# Mutating a nanobody against GroES

The target was the co-chaperonin GroES.

Target sequence: MNIRPLGDRVVVKMVETEETTKSGIVLPGSAKEKPQVAEVVAVGPGTVVDGKEVKMEVKVGDKVIISKYAGTEVKFDGQEYTILRQNDILAVVE

Starting nanobody, numbered sequentially along the chain: QVQLVESGGGLAKPGGSLRLSCVATGTIGFIYSMGWYRQAPGKDRELVAEIIGATNINYADSVKGRFTISRDDAKNAVYLQMSDLKSEDTAVYYCNIEIIYLGGNTYRLEDYWGQGTRVTVSS

All structures and mutational effects described here are computer predictions, with no experiment to confirm them.

## Trial 1: G53L + Y107W + R108V

With G53L in CDR2 and Y107W + R108V in CDR3, predicted affinity fell sharply, leaving the starting design as the current lead. In that design, binder Tyr107 lay against target Val15, Glu16, Thr17 and Val37, binder Arg108 touched target Glu18, and binder Gly53 had no stable partner. The variant could not be placed reliably on GroES, so its contacts could not show which mutation did the damage.

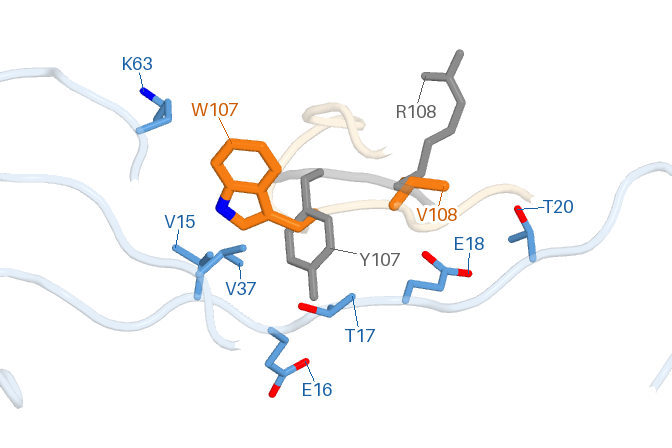
Y107W and R108V near target Val15 to Glu18 and Val37, with old side chains in gray, new ones in orange and target residues in blue. Dashes in these pictures mark polar contacts in a single prediction; the text counts only contacts that most of the models share.

## Trial 2: Y107W

Y107W alone was computed to be favorable and became the current lead. Like the tyrosine, binder Trp107 formed backbone hydrogen bonds with target Glu16 and Glu18. It traded a hydrogen bond to the backbone of target Pro35 for one to that of Val15, and its packing now included Pro35 and Gln36. The larger indole ring probably covered this surface more fully while preserving the backbone pairing.

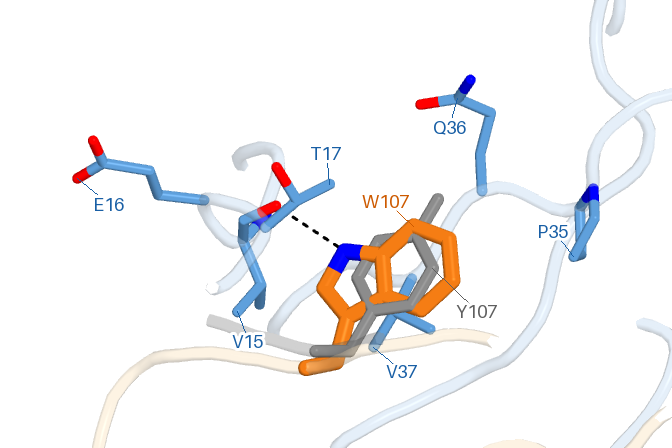
Y107W among target Val15 to Thr17 and Pro35 to Val37.

## Trial 3: F30M + T106H + W107Y

F30M + T106H + W107Y was computed to be strongly unfavorable and was discarded. In the current lead, CDR1 residue Phe30 rested on a hydrophobic patch of target Ile65, Ala91 and Val93, while CDR3 residue Thr106 hydrogen-bonded to target Glu18. No dependable binding geometry emerged for the variant. Because the starting design had docked with Tyr107, the reversion alone seemed an insufficient explanation, casting suspicion on F30M, T106H or both.

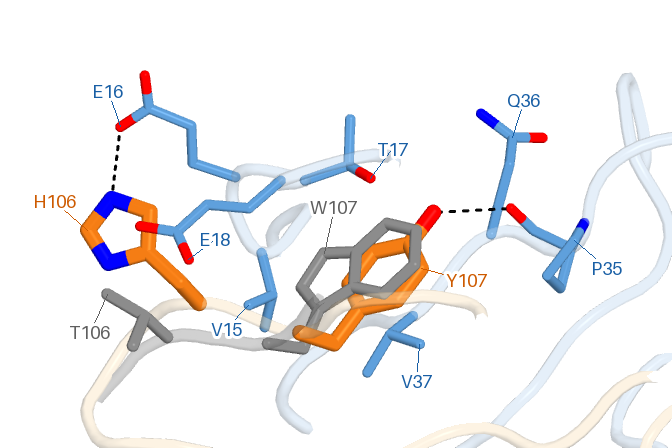
W107Y and T106H beside target Val15 to Glu18 and Pro35 to Val37.

## Trial 4: Y32G

Y32G, in CDR1, made predicted affinity fall steeply and was not kept. Binder Tyr32 had packed against target Pro35 and Ile65 and hydrogen-bonded to the backbone of Glu33. Glycine only grazed Pro35. Nearby, binder Glu50 lost its hydrogen bond to target Ser30 and ended up close to the similarly charged target Glu33. The aromatic side chain therefore appeared both to supply contacts and to hold the neighboring interface in register.

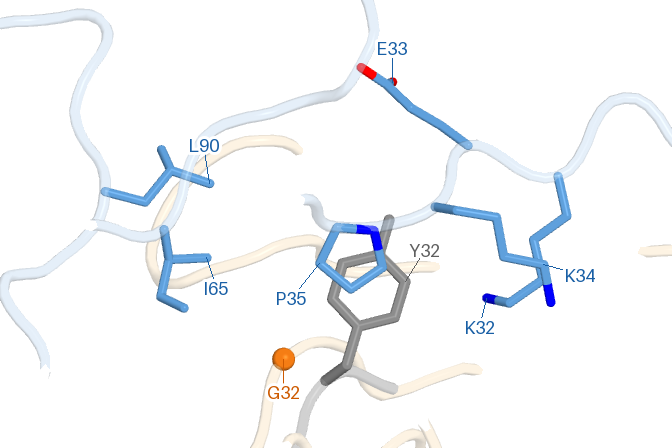
Y32G facing target Lys32 to Pro35, Ile65 and Leu90.

## Trial 5: L109M

L109M left predicted affinity essentially unchanged, and the current lead retained leucine. Either side chain at this CDR3 position leaned on target Pro35, suggesting that nonpolar groups of similar size could serve equally well against the proline ring.

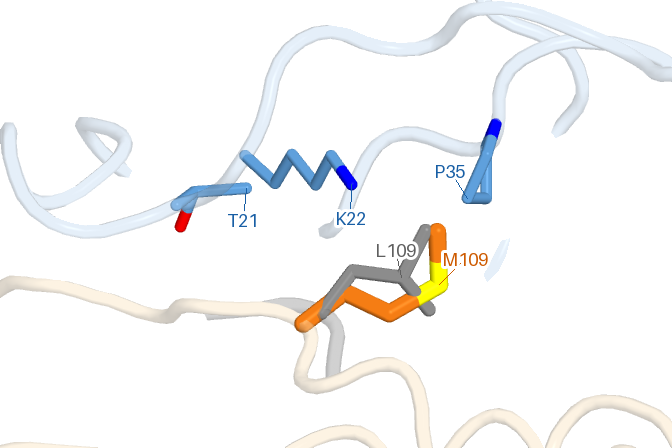
L109M near target Thr21, Lys22 and Pro35.

## Trial 6: I100L + L102I + W107Y

The CDR3 combination I100L + L102I + W107Y was computed to be unfavorable, so the current lead stood. Binder residue 100 exchanged its contact with target Pro35 for one with Val93, and binder residue 102 added target Val37. Binder Tyr107 lacked tryptophan's hydrogen bond to target Val15 and its packing against Gln36. Undoing the favorable Y107W plausibly contributed, although this trial could not separate that effect from the two aliphatic swaps.

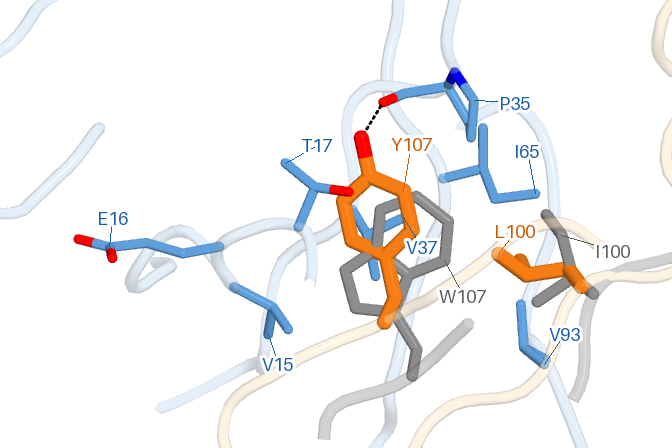
W107Y and I100L with target Val15 to Thr17, Pro35, Val37, Ile65 and Val93.

## Trial 7: Y32R + G104L + R108N

After Y32R + G104L + R108N, predicted affinity fell by a wide margin, and the set was dropped. These mutations removed the binder's aromatic ring over target Pro35 and Ile65, replaced a CDR3 glycine that had no persistent contact, and took away the arginine that formed a salt bridge with target Glu18. Lost packing, restricted loop flexibility or lost charge pairing could each have mattered, but the variant's placement was too uncertain to tell.

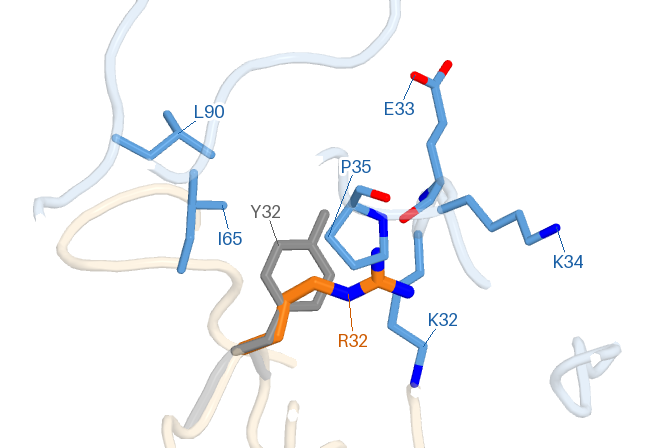
Y32R, overlaid on the earlier design's pose, near target Lys32 to Pro35, Ile65 and Leu90.

## Trial 8: L102I

On its own, L102I was computed to be roughly neutral and was not adopted. Binder residue 102 stayed on target Val93 while shifting from Lys63 to Val37, and binder Ile100 let go of target Val37. Hydrophobic contact seemed to have been redistributed with little net gain.

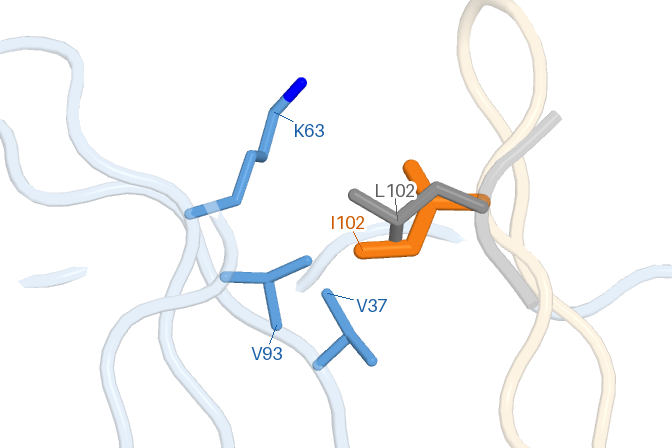
L102I beside target Val37, Lys63 and Val93.

## Trial 9: I100L

With I100L alone, predicted affinity fell, and isoleucine stayed. Binder Ile100 had reached target Pro35, Val37 and Ile65, whereas leucine kept Val37 and picked up Val93 at the expense of Pro35 and Ile65. Since the two side chains are isomers, shape was the likely cause: branching next to the backbone apparently fitted this site better. This mutation could also account for some of the loss in trial 6.

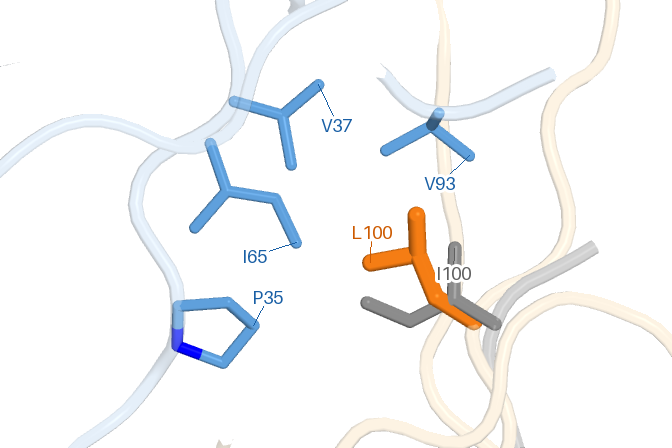
I100L among target Pro35, Val37, Ile65 and Val93.

## Trial 10: I100V + N105G + L109I

I100V + N105G + L109I, all in CDR3, was computed to be highly unfavorable and was set aside. Binder Ile100 and Leu109 had both pressed against target Pro35, while binder Asn105 only brushed target Val15 and Glu16. Reshaping both nonpolar side chains while adding a flexible glycine may have unsettled the loop, but there was no trustworthy model of the complex to support that idea.

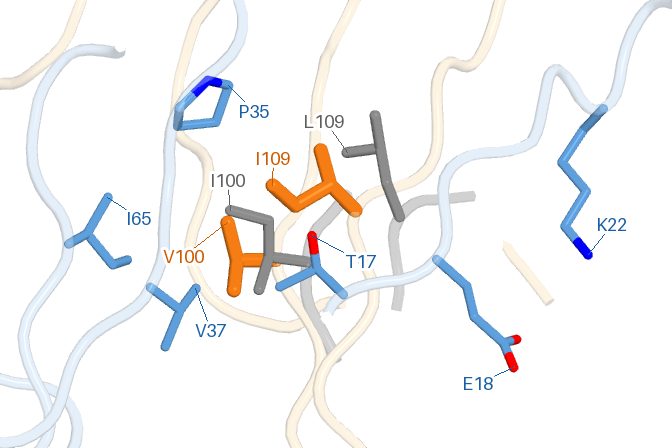
L109I and I100V near target Thr17, Glu18, Lys22, Pro35, Val37 and Ile65.

## Trial 11: S33Q + W107Y + L109I

S33Q + W107Y + L109I caused a fall in predicted affinity and was not carried forward. CDR1 residue 33 remained at the fringe of target Lys32. Binder Ile109 kept target Pro35 and added Lys34, which also gained salt bridges from binder Glu98 and Asp111. However, binder residues 107 and 32 lost their hydrogen bonds to the backbones of target Val15 and Glu33, respectively. The new charge pairs apparently did not offset the losses, perhaps because surface salt bridges compete with water.

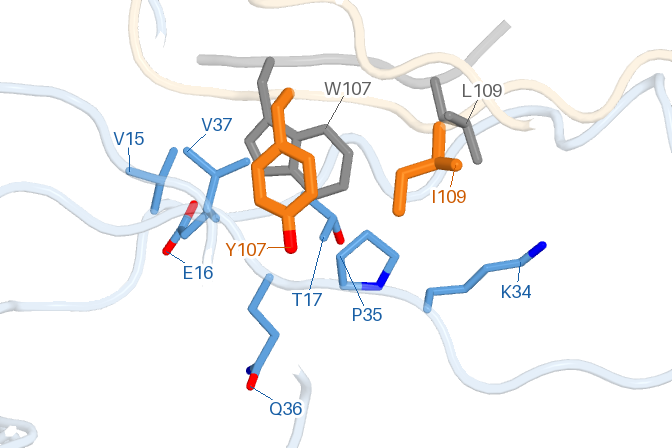
W107Y and L109I alongside target Val15 to Thr17 and Lys34 to Val37.

## Trial 12: G53L

When G53L was added, predicted affinity rose, and the variant became the current lead. Where glycine had made no lasting contact, binder Leu53 reached from CDR2 to target Ile65 and Leu90. Burying these nonpolar strand residues probably outweighed the packing lost elsewhere, including that of binder Phe30 with target Ala91.

This design differed from the trial 1 variant only in having arginine instead of valine at binder position 108. That comparison traced the earlier loss to R108V and suggested that pairing with target Glu18 mattered.

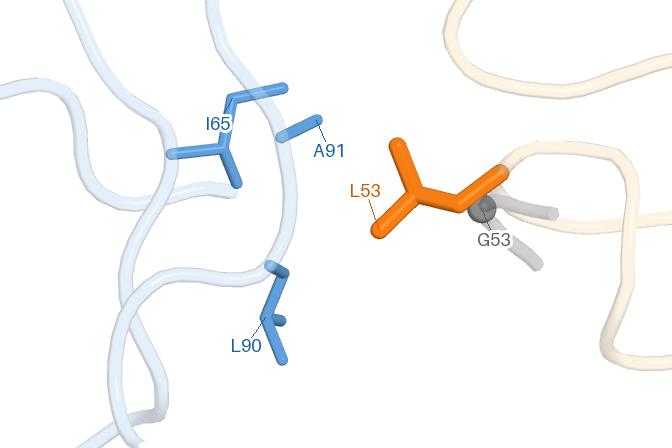
G53L next to target Ile65, Leu90 and Ala91.

## Trial 13: Y32W

Y32W produced no appreciable change in predicted affinity, so the current lead kept tyrosine. Binder Trp32 preserved the hydrogen bond to the backbone of target Glu33 and extended its packing from Pro35 to Glu33, Lys34 and Ile65. Meanwhile, binder Glu50 lost target Ser30 and binder Leu47 lost target Gly29. The bigger ring's gains may have been cancelled by this disturbance of the adjacent target loop.

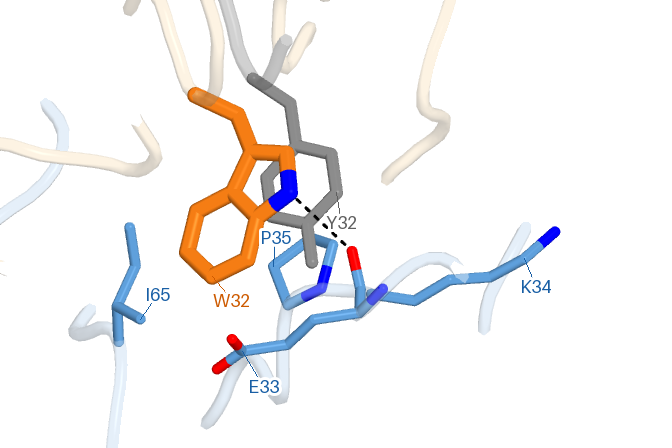
Y32W against target Glu33, Lys34, Pro35 and Ile65.

## Trial 14: E110D

E110D was computed to be about neutral and was left out. Neither glutamate nor aspartate at this CDR3 position engaged the target consistently, so shortening the side chain while keeping its charge presumably had little to disturb.

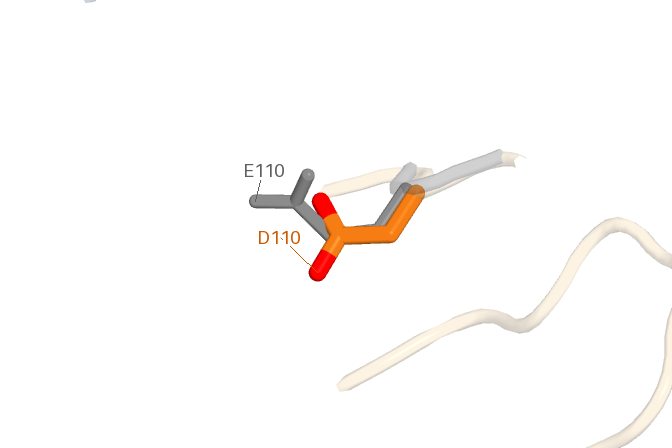
E110D, with no target residue close enough to be drawn.

## Trial 15: Y32W + I52T + T106R

Y32W + I52T + T106R was computed to be favorable, and all three mutations entered the current lead. Binder Trp32 spread over target Glu33 to Pro35, Ile65 and Leu90. In CDR2, Ile52 had lain against target Lys32, whereas the smaller, polar Thr52 hydrogen-bonded to target Glu33. Target Lys32 found new partners in binder Ser33 and Glu50, although binder Leu53 lost target Ile65. In CDR3, Arg106 replaced threonine's hydrogen bond to target Glu18 with one to the backbone of Thr17.

Since Y32W alone had been neutral, the gain evidently needed I52T, T106R or both, possibly in cooperation with the tryptophan. A hydroxyl group and a positive side chain both suited their acidic surroundings, but neither was tested separately.

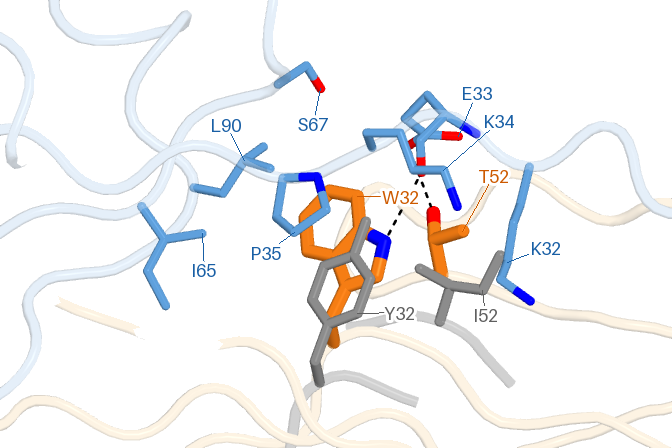
Y32W and I52T near target Lys32 to Pro35, Ile65, Ser67 and Leu90.

## Trial 16: G103S

With G103S in CDR3, predicted affinity fell sharply, and glycine was retained. Binder Gly103 had only skimmed target Glu18, and serine found no regular partner, so the local contacts did not explain the result. Farther away, binder Leu53 and Ala54 lost target Leu90, and binder Leu47 lost its backbone hydrogen bond with target Pro28, though binder Arg106 gained a salt bridge to target Glu18. Glycine may have allowed a loop conformation that seated the whole nanobody.

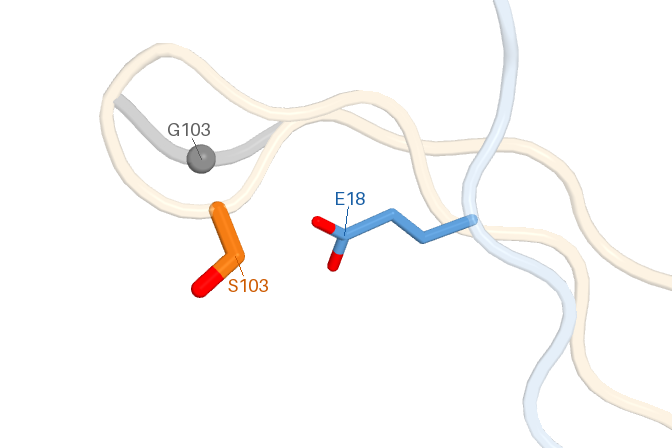
G103S near target Glu18.

## Trial 17: E110D

When E110D was tried in the updated current lead, predicted affinity held about level, and the mutation was not kept. Binder Glu110 now rested against target Lys22, which the shorter aspartate scarcely reached. Close packing there therefore seemed to contribute little.

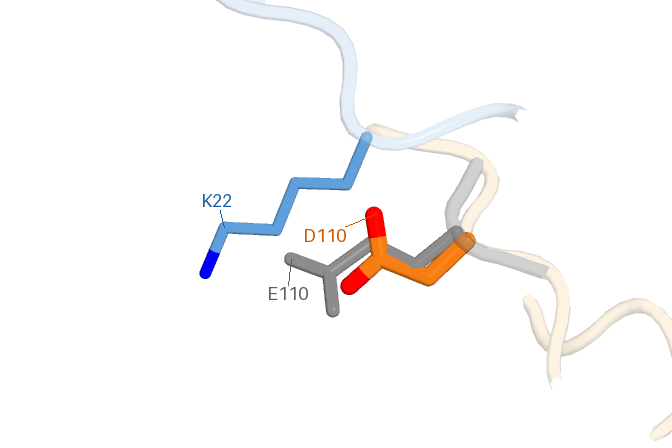
E110D beside target Lys22.

## Trial 18: W32Y + N105F + E110G

W32Y + N105F + E110G was computed to be strongly unfavorable, leaving the current lead in place. The mutations shrank the binder's ring over target Pro35 and Leu90, put a bulky group where binder Asn105 had lightly touched target Val15 and Glu16, and removed the acid beside target Lys22. The variant had no convincing bound arrangement, and the loss could not be assigned to any one change.

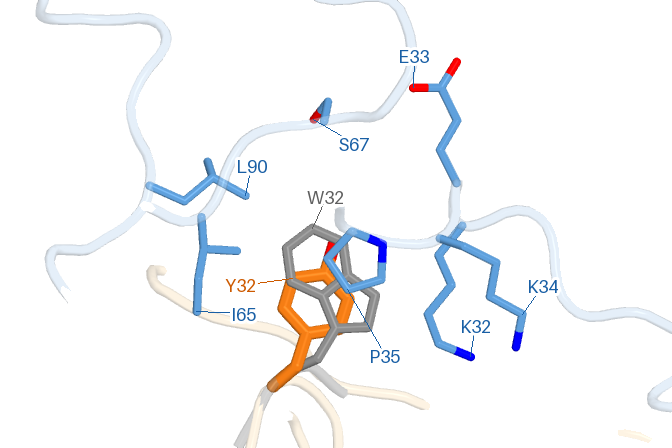
W32Y with target Lys32 to Pro35, Ile65, Ser67 and Leu90.

## The final design and what GroES wanted from a binder

The best design came from trial 15 and carried Y32W + I52T + G53L + T106R + Y107W. Its interface was predicted with confidence, and its predicted affinity was far above that of the starting nanobody.

Final sequence: QVQLVESGGGLAKPGGSLRLSCVATGTIGFIWSMGWYRQAPGKDRELVAEITLATNINYADSVKGRFTISRDDAKNAVYLQMSDLKSEDTAVYYCNIEIIYLGGNRWRLEDYWGQGTRVTVSS

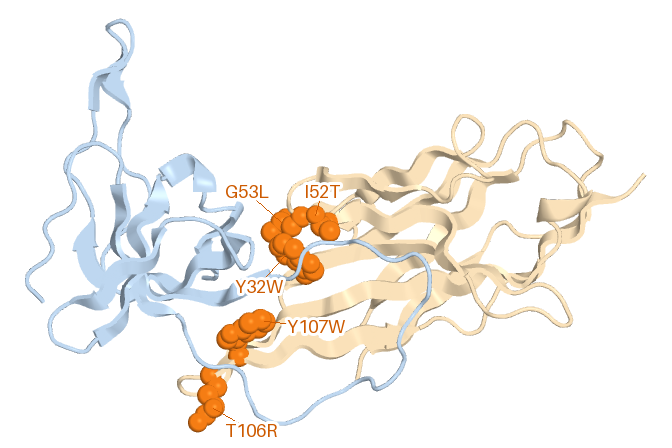
The final complex, with GroES in pale blue, the nanobody in pale orange and the side chains that differ from the start as orange spheres.

The predictions favored broad nonpolar coverage of target Pro35, Val37, Ile65, Leu90 and Val93. On the binder, this meant tryptophan at 107, an aromatic ring at 32, isoleucine at 100 and leucine at 53, with Phe30 alongside. Binder positions 102 and 109 were more forgiving, accepting isoleucine and methionine, respectively.

Around that core, the predictions favored polar partners for the target's charged loops. Binder residue 107 paired its backbone with target Glu16 and Glu18, binder Arg108 formed a salt bridge with target Glu18, and binder Glu50 and Glu98, which were never varied, paired with target Lys32. Binder Thr52 and Arg106 offered hydrogen bonds and were favored as a set with Trp32.

The changes to avoid, according to the predictions, were stripping the ring from binder position 32, replacing its Arg108 with valine, moving the branch point of its Ile100, and putting serine in place of its Gly103, even though that glycine hardly met the target.